# Designing an antibody Fv against a Fido domain-containing protein

The target is a Fido domain-containing protein from Candidatus Aenigmatarchaeota archaeon, and the binder is an antibody Fv, numbered sequentially along each chain.

Target sequence: MNSEYIISKDQIKWINRKYGGGLRSDAEIESALHLGKGKSAFRKIAYLWRAILVGHPFTDGNKRTALITALTMLKACKIKTGKKVNENLVSGIRKIAGENVTNVNRIERLIRYAVTGD

Starting design, heavy chain then light chain: VH: QVQLQESGPGLVKPSQTLSLTCTVSGYSITSGGIWNWIRQHPGKGLEWIGYINSSGSTEYNPSLKSRVTISRDTSKNQFSLKLSSVTAADTAVYYCARDTYDDFYWGQGTLVTVSS VL: DVVMTQSPLSLPVTLGQPASISCRSSQSLVPLSAVPGFEWFQQRPGQSPRLLIYGLSDRASGVPDRFSGSGSGTDFTLKISRVEAEDVGVYYCYQDFHPPATFGQGTKLEIK

A model of the two together, with the target as the first chain:
């Protein structure tokens, strides 16, 4: 049963094609999807954000791809989003990219804070 | 609030190039979103022409690709459509539109008639 | 190209009654309820289209809750729970998950 996959590699690549440029390599995205198996929605997103925002699998649009990927996954899990959550996610994305954050626990905490305020 | 307004000649002769400009206010075309051209033929439905994204990359409908160029002027916050070698079949209302992950804003539309 | 087929093409409805518009895609659209790859648009007479539903089931800003969207795979539905006079117009389904972006033929909603 494939219930642990919220989003596919091909869906992430589609998002980027619309909002960015081309693919350099999808290896880090593939690895992030495997690492996220059996993990919470926030942890799954954190692995993907590290792959996208730090790994730069795309030639352009990595930040926008990370945002839309997170929003897609949160919605699929029926977790509320909206303007405030979106703004907080954007802020977290800028922090991760600007500081080159690789610690997945810290990335997950930024995502959880953006969504829940905790 | 983002607003889009199409401008250009309403009458174009066959074999010439149709040229339209979309002026965007309330949001920078380089800050995000997908900037589309879409047309609606008289008595028919909608047809996607193509887009330019916020980084300047383009995608075109394969049915029109040989005749279409979409470009931008970031200093004027505008993006433009050129459609070459027009025929009467290109008569339509032309819309520019901004596509984001949760919104889709349309311009007012401008009728372009291709006639001798 | 993905062909989007709407039915009915003409939909006369009595005020206050429900309405349902069907859209079928020629290829499976990935069932992502939050991805902006499937939308419904409304075009009132003499106006530009406006977004009604994005991501299969989310209402755009300012859209009344009598509008709802659902579906998955190849089958998608727009419902209006109680038709009002302002709902007259043409409704289009749209996808951009499989390039090129394509629209349905439109469904013209009229009051009987």
């Amino acid at each position: 049963m494939n219930s642990e996959y919220i989003i596919s590699k091909d869906q992430i690549k589609w998002i980027n094609r619309k909002y960015g440029g081309g693919l350099r390599s999808d290896a880090e995205i593939e690895s992030a999807l495997h690492l996220g198996k059996g993990k919470s929605a926030f942890r799954k997103i954190a692995y993907l954000w590290r792959a996208i925002l730090v790994g730069h699998p795309f030639t352009d649009g990595n930040k926008r791809t990370a945002l839309i990927t997170a929003l897609t996954m949160l919605k699929a899990c029926k977790i509320k989003t909206g303007k405030k959550v979106n703004e907080n996610l954007v802020s977290g994305i800028r922090k991760i990219a600007g500081e080159n954050v690789t610690n997945v626990n810290r990335i997950e905490r930024l995502i959880r804070y953006a969504v829940t305020g905790d | 609030q983002v607003q889009l307004q199409e401008s250009g000649p309403g009458l174009v002769k066959p074999s010439q190039t149709l040229s339209l400009t979309c002026t965007v206010s309330g949001y920078s075309i380089t800050s995000g979103g997908i900037w589309n051209w879409i047309r609606q033929h008289p008595g028919k439905g909608l047809e996607w022409i193509g887009y330019i994204n916020s980084s300047g990359s383009t995608e075109y409908n394969p049915s029109l690709k040989s005749r279409v160029t979409i470009s931008r002027d970031t200093s004027k916050n505008q993006f433009s459509l050129k459609l070459s070698s027009v025929t009467a079949a290109d008569t339509a209302v032309y819309y520019c539109a901004r596509d984001t992950y949760d919104d889709f804003y349309w311009g007012q539309g401008t009728l372009v008639t291709v006639s001798s | 190209d993905v062909v989007m087929t709407q039915s009915p093409l003409s939909l006369p409805v009595t005020l206050g009654q429900p309405a349902s518009i069907s859209c079928r895609s020629s290829q499976s659209l990935v069932p992502l309820s939050a991805v902006p790859g499937f939308e419904w648009f409304q075009q009132r007479p003499g106006q530009s289209p406006r977004l009604l539903i994005y991501g299969l089931s989310d209402r755009a800003s300012g859209v009344p809750d009598r509008f709802s969207g659902s579906g998955s795979g190849t089958d998608f539905t727009l419902k209006i729970s109680r038709v009002e006079a302002e709902d007259v117009g043409v409704y289009y389904c749209y996808q951009d998950f499989h390039p090129p972006a394509t629209f349905g033929q439109g469904t013209k909603l009229e009051i009987k």

Every structure and every binding outcome below is computed, not measured, and would need experiments to confirm it.

1. If heavy-chain I34E (CDR-H1) and light-chain S33R (CDR-L1) went into the starting design, would the complex with the target be more or less stable? More stable, by prediction, so this mutant becomes the template. Heavy-chain I34 packs on target K18; E34 packs on R17 and K18 and forms salt bridges with both. Light-chain S33 has only slight contact with A76, while R33 packs on M1. An acid facing two basic residues probably helps, though the two changes are not separated. Light-chain D96 also gains a salt bridge with R17.

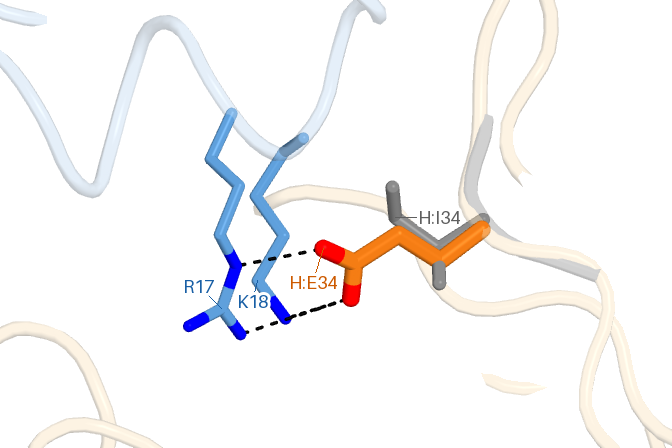
Heavy-chain I34E beside target R17 and K18, with the old binder laid onto the new pose: old side chain gray, new one orange, target residues blue. Dashes in these pictures mark polar contacts in a single prediction; only those that persist from model to model count as bonds in the text.

2. How do heavy-chain Y101V (CDR-H3) and light-chain P31K (CDR-L1), F97L and P99L (both CDR-L3) alter the way the binder recognises the target? Recognition is predicted to improve, and the template now carries all four. Heavy-chain Y101 packs on W14 and I68 and hydrogen-bonds to T72; V101 gives that up and packs on W14, K18 and Y19. Light-chain K31 packs on S8, L97 keeps Q11 and W14 but leaves D10, and L99 packs on R17. The added nonpolar contacts may contribute, but no single change can take the credit.

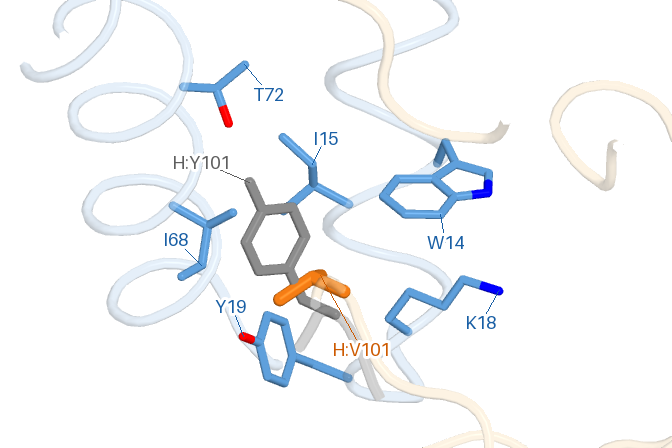
Heavy-chain Y101V, with target W14, I15, K18, Y19, I68 and T72.

3. Tell me plainly whether heavy-chain D99Q and V101E, both in CDR-H3, help or harm the binder's binding. They harm it, the prediction says, and the template stays as it was. D99 makes a salt bridge with K18; the neutral Q99 keeps only a hydrogen bond and packing there. V101 packs on W14, K18 and Y19, whereas E101 packs on W14 and I68 and hydrogen-bonds to Y19. Losing the charge pairing at K18 is a likely part of the cost, but the pair was tested together.

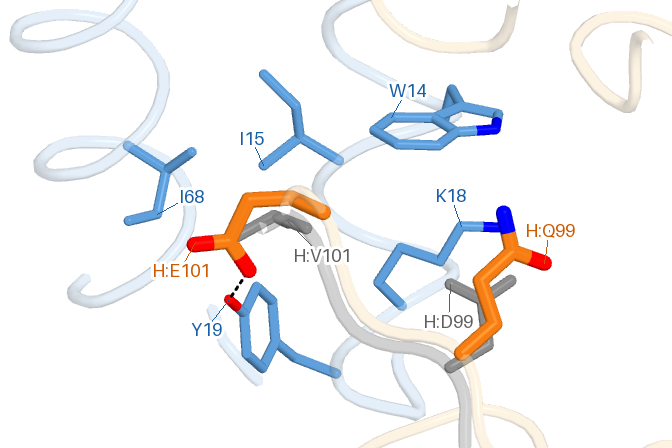
Heavy-chain V101E and D99Q, with target W14, I15, K18, Y19 and I68.

4. Compare the mutant carrying heavy-chain G33Q (CDR-H1) and light-chain K31L (CDR-L1) with the template: which binds the target more tightly? The template does, by prediction, and it is kept. Heavy-chain G33 shares a backbone-to-backbone hydrogen bond with K18; Q33 loses it and hardly meets K18 at all. Light-chain L31 packs on S8 just as K31 does. The lost hydrogen bond is the plainer candidate for the drop, although the mutant does not isolate it.

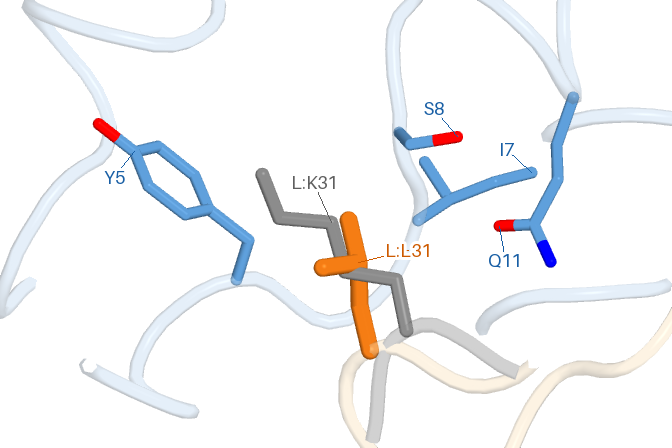
Light-chain K31L, with target Y5, I7, S8 and Q11.

5. Rate heavy-chain N53Y (CDR-H2) and light-chain L32P (CDR-L1) as modifications to the binder's binding. Very harmful, most likely, so the template is unchanged. In it, heavy-chain N53 lightly touches G20 and light-chain L32 packs on Y5. The mutant's modelled placement is too uncertain to read contacts for Y53 or P32, so the contacts cannot say which change does the damage, or how.

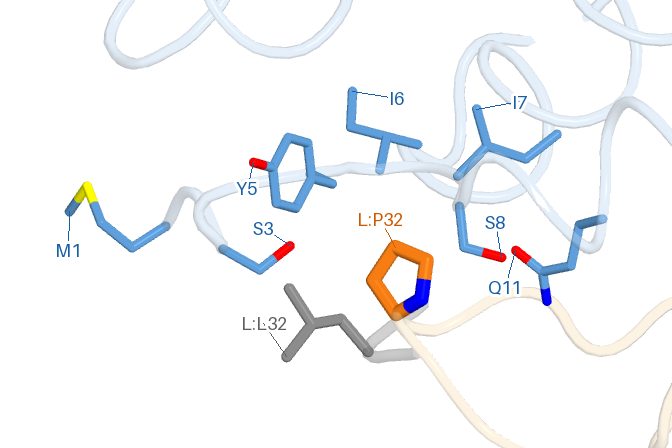
Light-chain L32P, with target M1, S3, Y5, I6, I7, S8 and Q11.

6. If light-chain P36I and G37Q, neighbours in CDR-L1, went into the template, would the complex be more or less stable? Less stable, by prediction, and neither is carried forward. P36 packs on Q11, W14 and T72; I36 keeps the first two but exchanges T72 for I15. G37 only grazes W14, while Q37 packs on Q11 and W14 and hydrogen-bonds to Q11. Contacts are gained as well as lost here, so they do not explain the result.

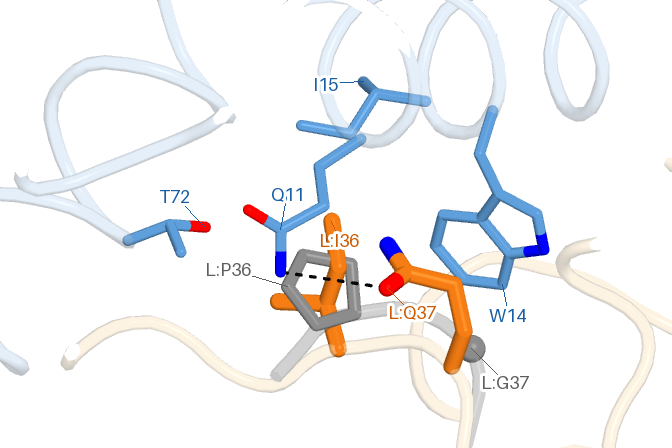
Light-chain P36I and G37Q, with target Q11, W14, I15 and T72.

7. How do heavy-chain G33L (CDR-H1) and light-chain P36S, G37F (both CDR-L1) and L97I (CDR-L3) alter recognition of the target? It is predicted to worsen greatly, and the template stands. There, heavy-chain G33 holds its backbone hydrogen bond with K18, light-chain P36 packs on Q11, W14 and T72, and L97 packs on Q11 and W14. With four changes and no trustworthy placement of the mutant, the cause stays open.

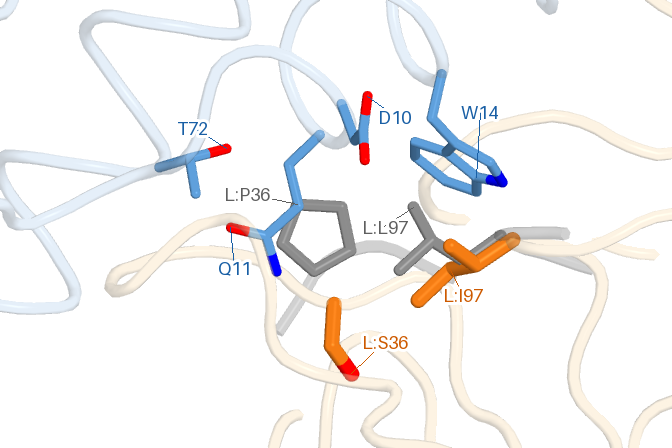
Light-chain L97I and P36S, the mutant laid onto the earlier design's pose, with target D10, Q11, W14 and T72.

8. Tell me plainly whether light-chain L32S and P36L, both in CDR-L1, help or harm the binder's binding. They help, and by a wide margin in the prediction, so this mutant becomes the template. L32 packs on Y5; S32 packs on Y5 and I7 and adds a hydrogen bond to Q11. P36 packs on Q11, W14 and T72, and L36 keeps all three while adding I15. A small polar residue by Q11 and a larger nonpolar one by W14 and I15 plausibly suit their surroundings, but their shares cannot be divided. The neighbouring R33 also gains a backbone-to-backbone hydrogen bond with Y5.

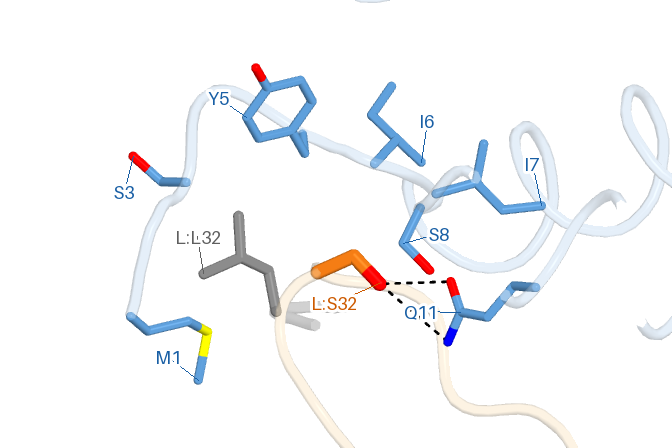
Light-chain L32S, with target M1, S3, Y5, I6, I7, S8 and Q11.

9. Compare the mutant carrying light-chain K31P (CDR-L1) and D96S (CDR-L3) with the template: which binds the target more tightly? Neither; they are predicted to be about equal, and the template is kept. D96 makes salt bridges with R17 and K18. S96 loses both but still hydrogen-bonds to W14, and its backbone bonds to W14 and R17. P31 packs on S8 and Q11, where K31 has little contact. Heavy-chain N53 and S54 also gain hydrogen bonds to the backbones of R17 and K18, which may offset the lost charge pairing.

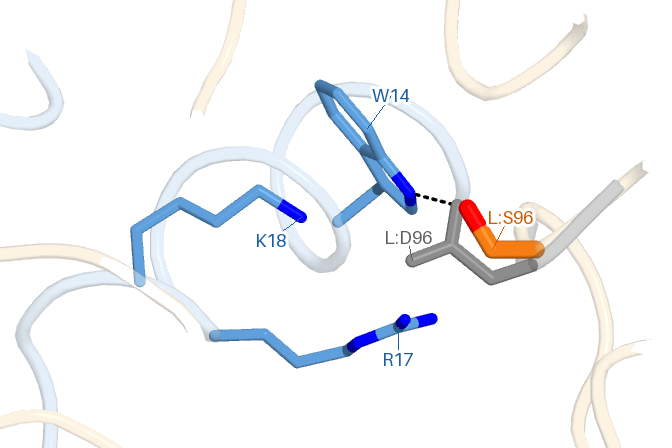
Light-chain D96S, with target W14, R17 and K18.

10. Rate heavy-chain V101D and light-chain D96T, both in third CDR loops, as modifications to the binder's binding. Harmful, most likely, and the template remains. Heavy-chain V101 packs on W14, K18 and Y19; D101 packs only on W14 and hydrogen-bonds to Y19. Light-chain T96 loses the salt bridges with R17 and K18 but keeps a hydrogen bond to R17. An acid may suit the aromatic surroundings of position 101 less well than valine, though D96T could share the blame.

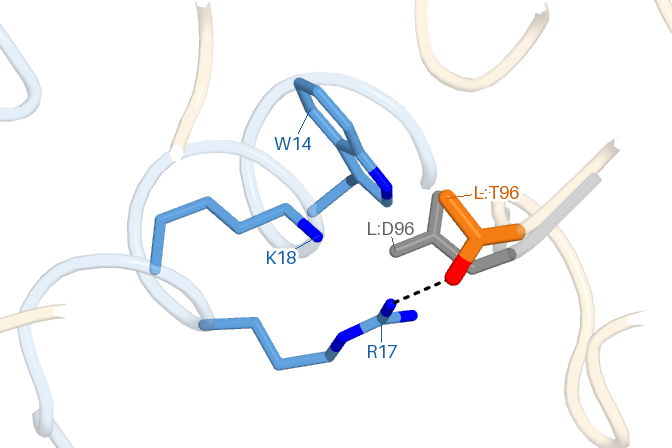
Light-chain D96T, with target W14, R17 and K18.

11. If heavy-chain E34Y (CDR-H1) and light-chain A34G (CDR-L1) went into the template, would the complex be more or less stable? Far less stable, by prediction, so both are dropped. Heavy-chain E34 packs on R17 and K18 and salt-bridges both; Y34 only packs on K18. Light-chain A34 pairs backbone to backbone with I6, and G34 loses that while keeping its backbone hydrogen bond to Q11. Removing the acid beside two basic residues probably costs binding, but the loop change may add to it.

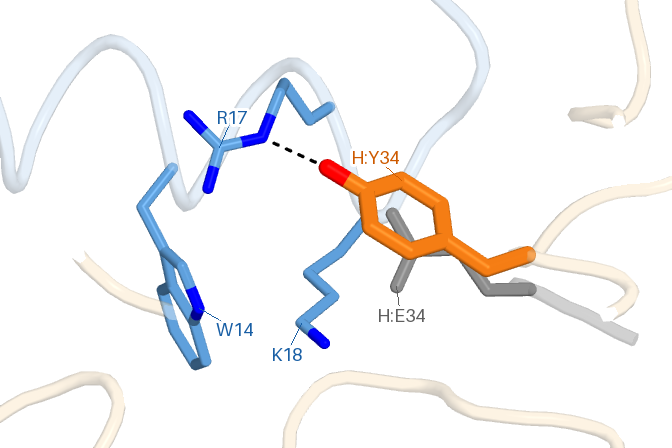
Heavy-chain E34Y, with target W14, R17 and K18.

12. How do heavy-chain G32S (CDR-H1) and Y51F (CDR-H2) alter the way the binder recognises the target? Recognition is predicted to be about unchanged, and the template is kept. G32 scarcely meets K18, while S32 packs on Y19. Y51 brushes R17, and F51 packs on it. Heavy-chain S31 loses its backbone hydrogen bond to R64, so small gains and a loss may cancel.

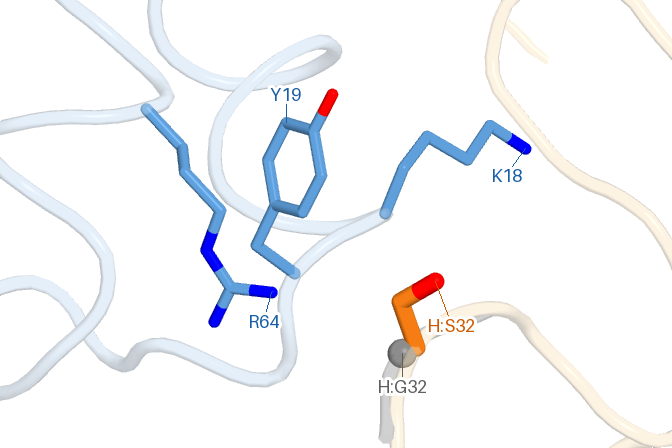
Heavy-chain G32S, with target K18, Y19 and R64.

13. Tell me plainly whether heavy-chain G32L and E34T (both CDR-H1) and light-chain V35L (CDR-L1) and Y54F (framework) help or harm the binder's binding. They harm it, by prediction, and the template holds. Heavy-chain L32 packs on Y19, but T34 loses the salt bridges with R17 and K18 and barely reaches R17. Light-chain position 35 stays at the edge of Q11, and position 54 has no steady target contact either way. The missing negative charge at heavy-chain 34 is the likeliest reason, though not an isolated one.

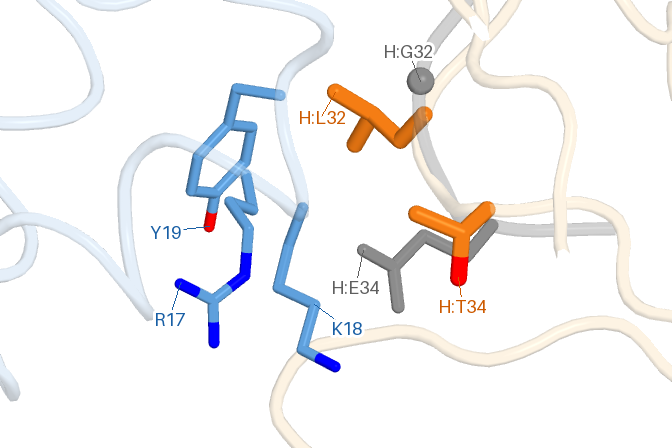
Heavy-chain E34T and G32L, with target R17, K18 and Y19.

14. Compare the mutant carrying heavy-chain G32E (CDR-H1) and light-chain K31F, V35Q (both CDR-L1) and D58Y (CDR-L2) with the template: which binds the target more tightly? Neither; the prediction puts them about level, and the template stays. Heavy-chain E32 packs on Y19. Light-chain F31 and Q35 make only marginal contacts, as K31 and V35 do. D58 salt-bridges K75, while Y58 packs on it instead, which may be an adequate exchange.

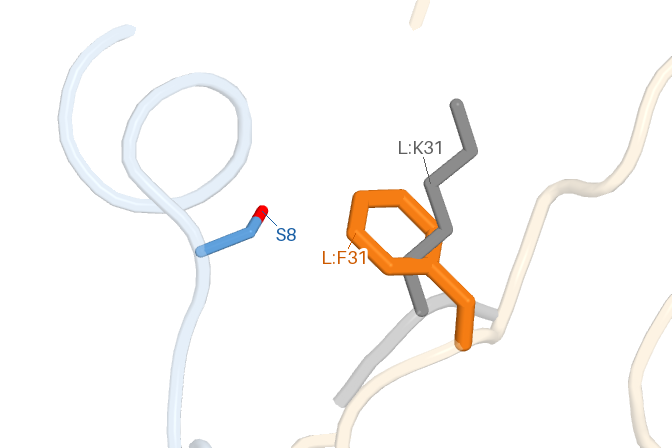
Light-chain K31F, with target S8.

The best design overall is the template set by light-chain L32S and P36L, which also carries heavy-chain I34E and Y101V and light-chain S33R, P31K, F97L and P99L. It is predicted to bind far better than the starting design.

Final design, heavy chain then light chain: VH: QVQLQESGPGLVKPSQTLSLTCTVSGYSITSGGEWNWIRQHPGKGLEWIGYINSSGSTEYNPSLKSRVTISRDTSKNQFSLKLSSVTAADTAVYYCARDTVDDFYWGQGTLVTVSS VL: DVVMTQSPLSLPVTLGQPASISCRSSQSLVKSRAVLGFEWFQQRPGQSPRLLIYGLSDRASGVPDRFSGSGSGTDFTLKISRVEAEDVGVYYCYQDLHLPATFGQGTKLEIK

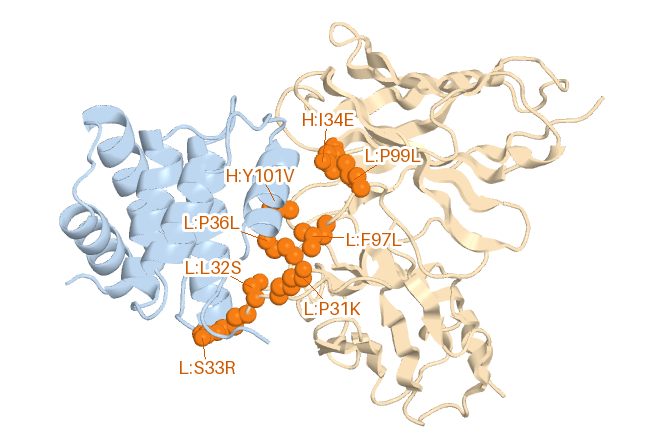
The whole final complex, target pale blue and binder pale orange, with the side chains that differ from the start as orange spheres.

What does this target want from a binder? The predictions favor an acid at heavy-chain 34, facing R17 and K18; tyrosine and threonine there both came with losses. They favor glycine at heavy-chain 33, where its backbone meets K18, and valine at 101 by W14 and Y19, rather than an acid. Heavy-chain D99 is worth keeping for K18. On the light chain, they favor serine at 32, near Y5, I7 and Q11, and leucine at 36, against Q11, W14, I15 and T72; avoid proline at 32. Leucine at 97 also fits the Q11 and W14 surface. Most of these lessons come from changes made together, so they are leanings, not rules. Other positions look more forgiving: heavy-chain 32 and light-chain 31 and 58 accept varied side chains in some mutants, and light-chain D96 can become serine without clear loss when other contacts compensate.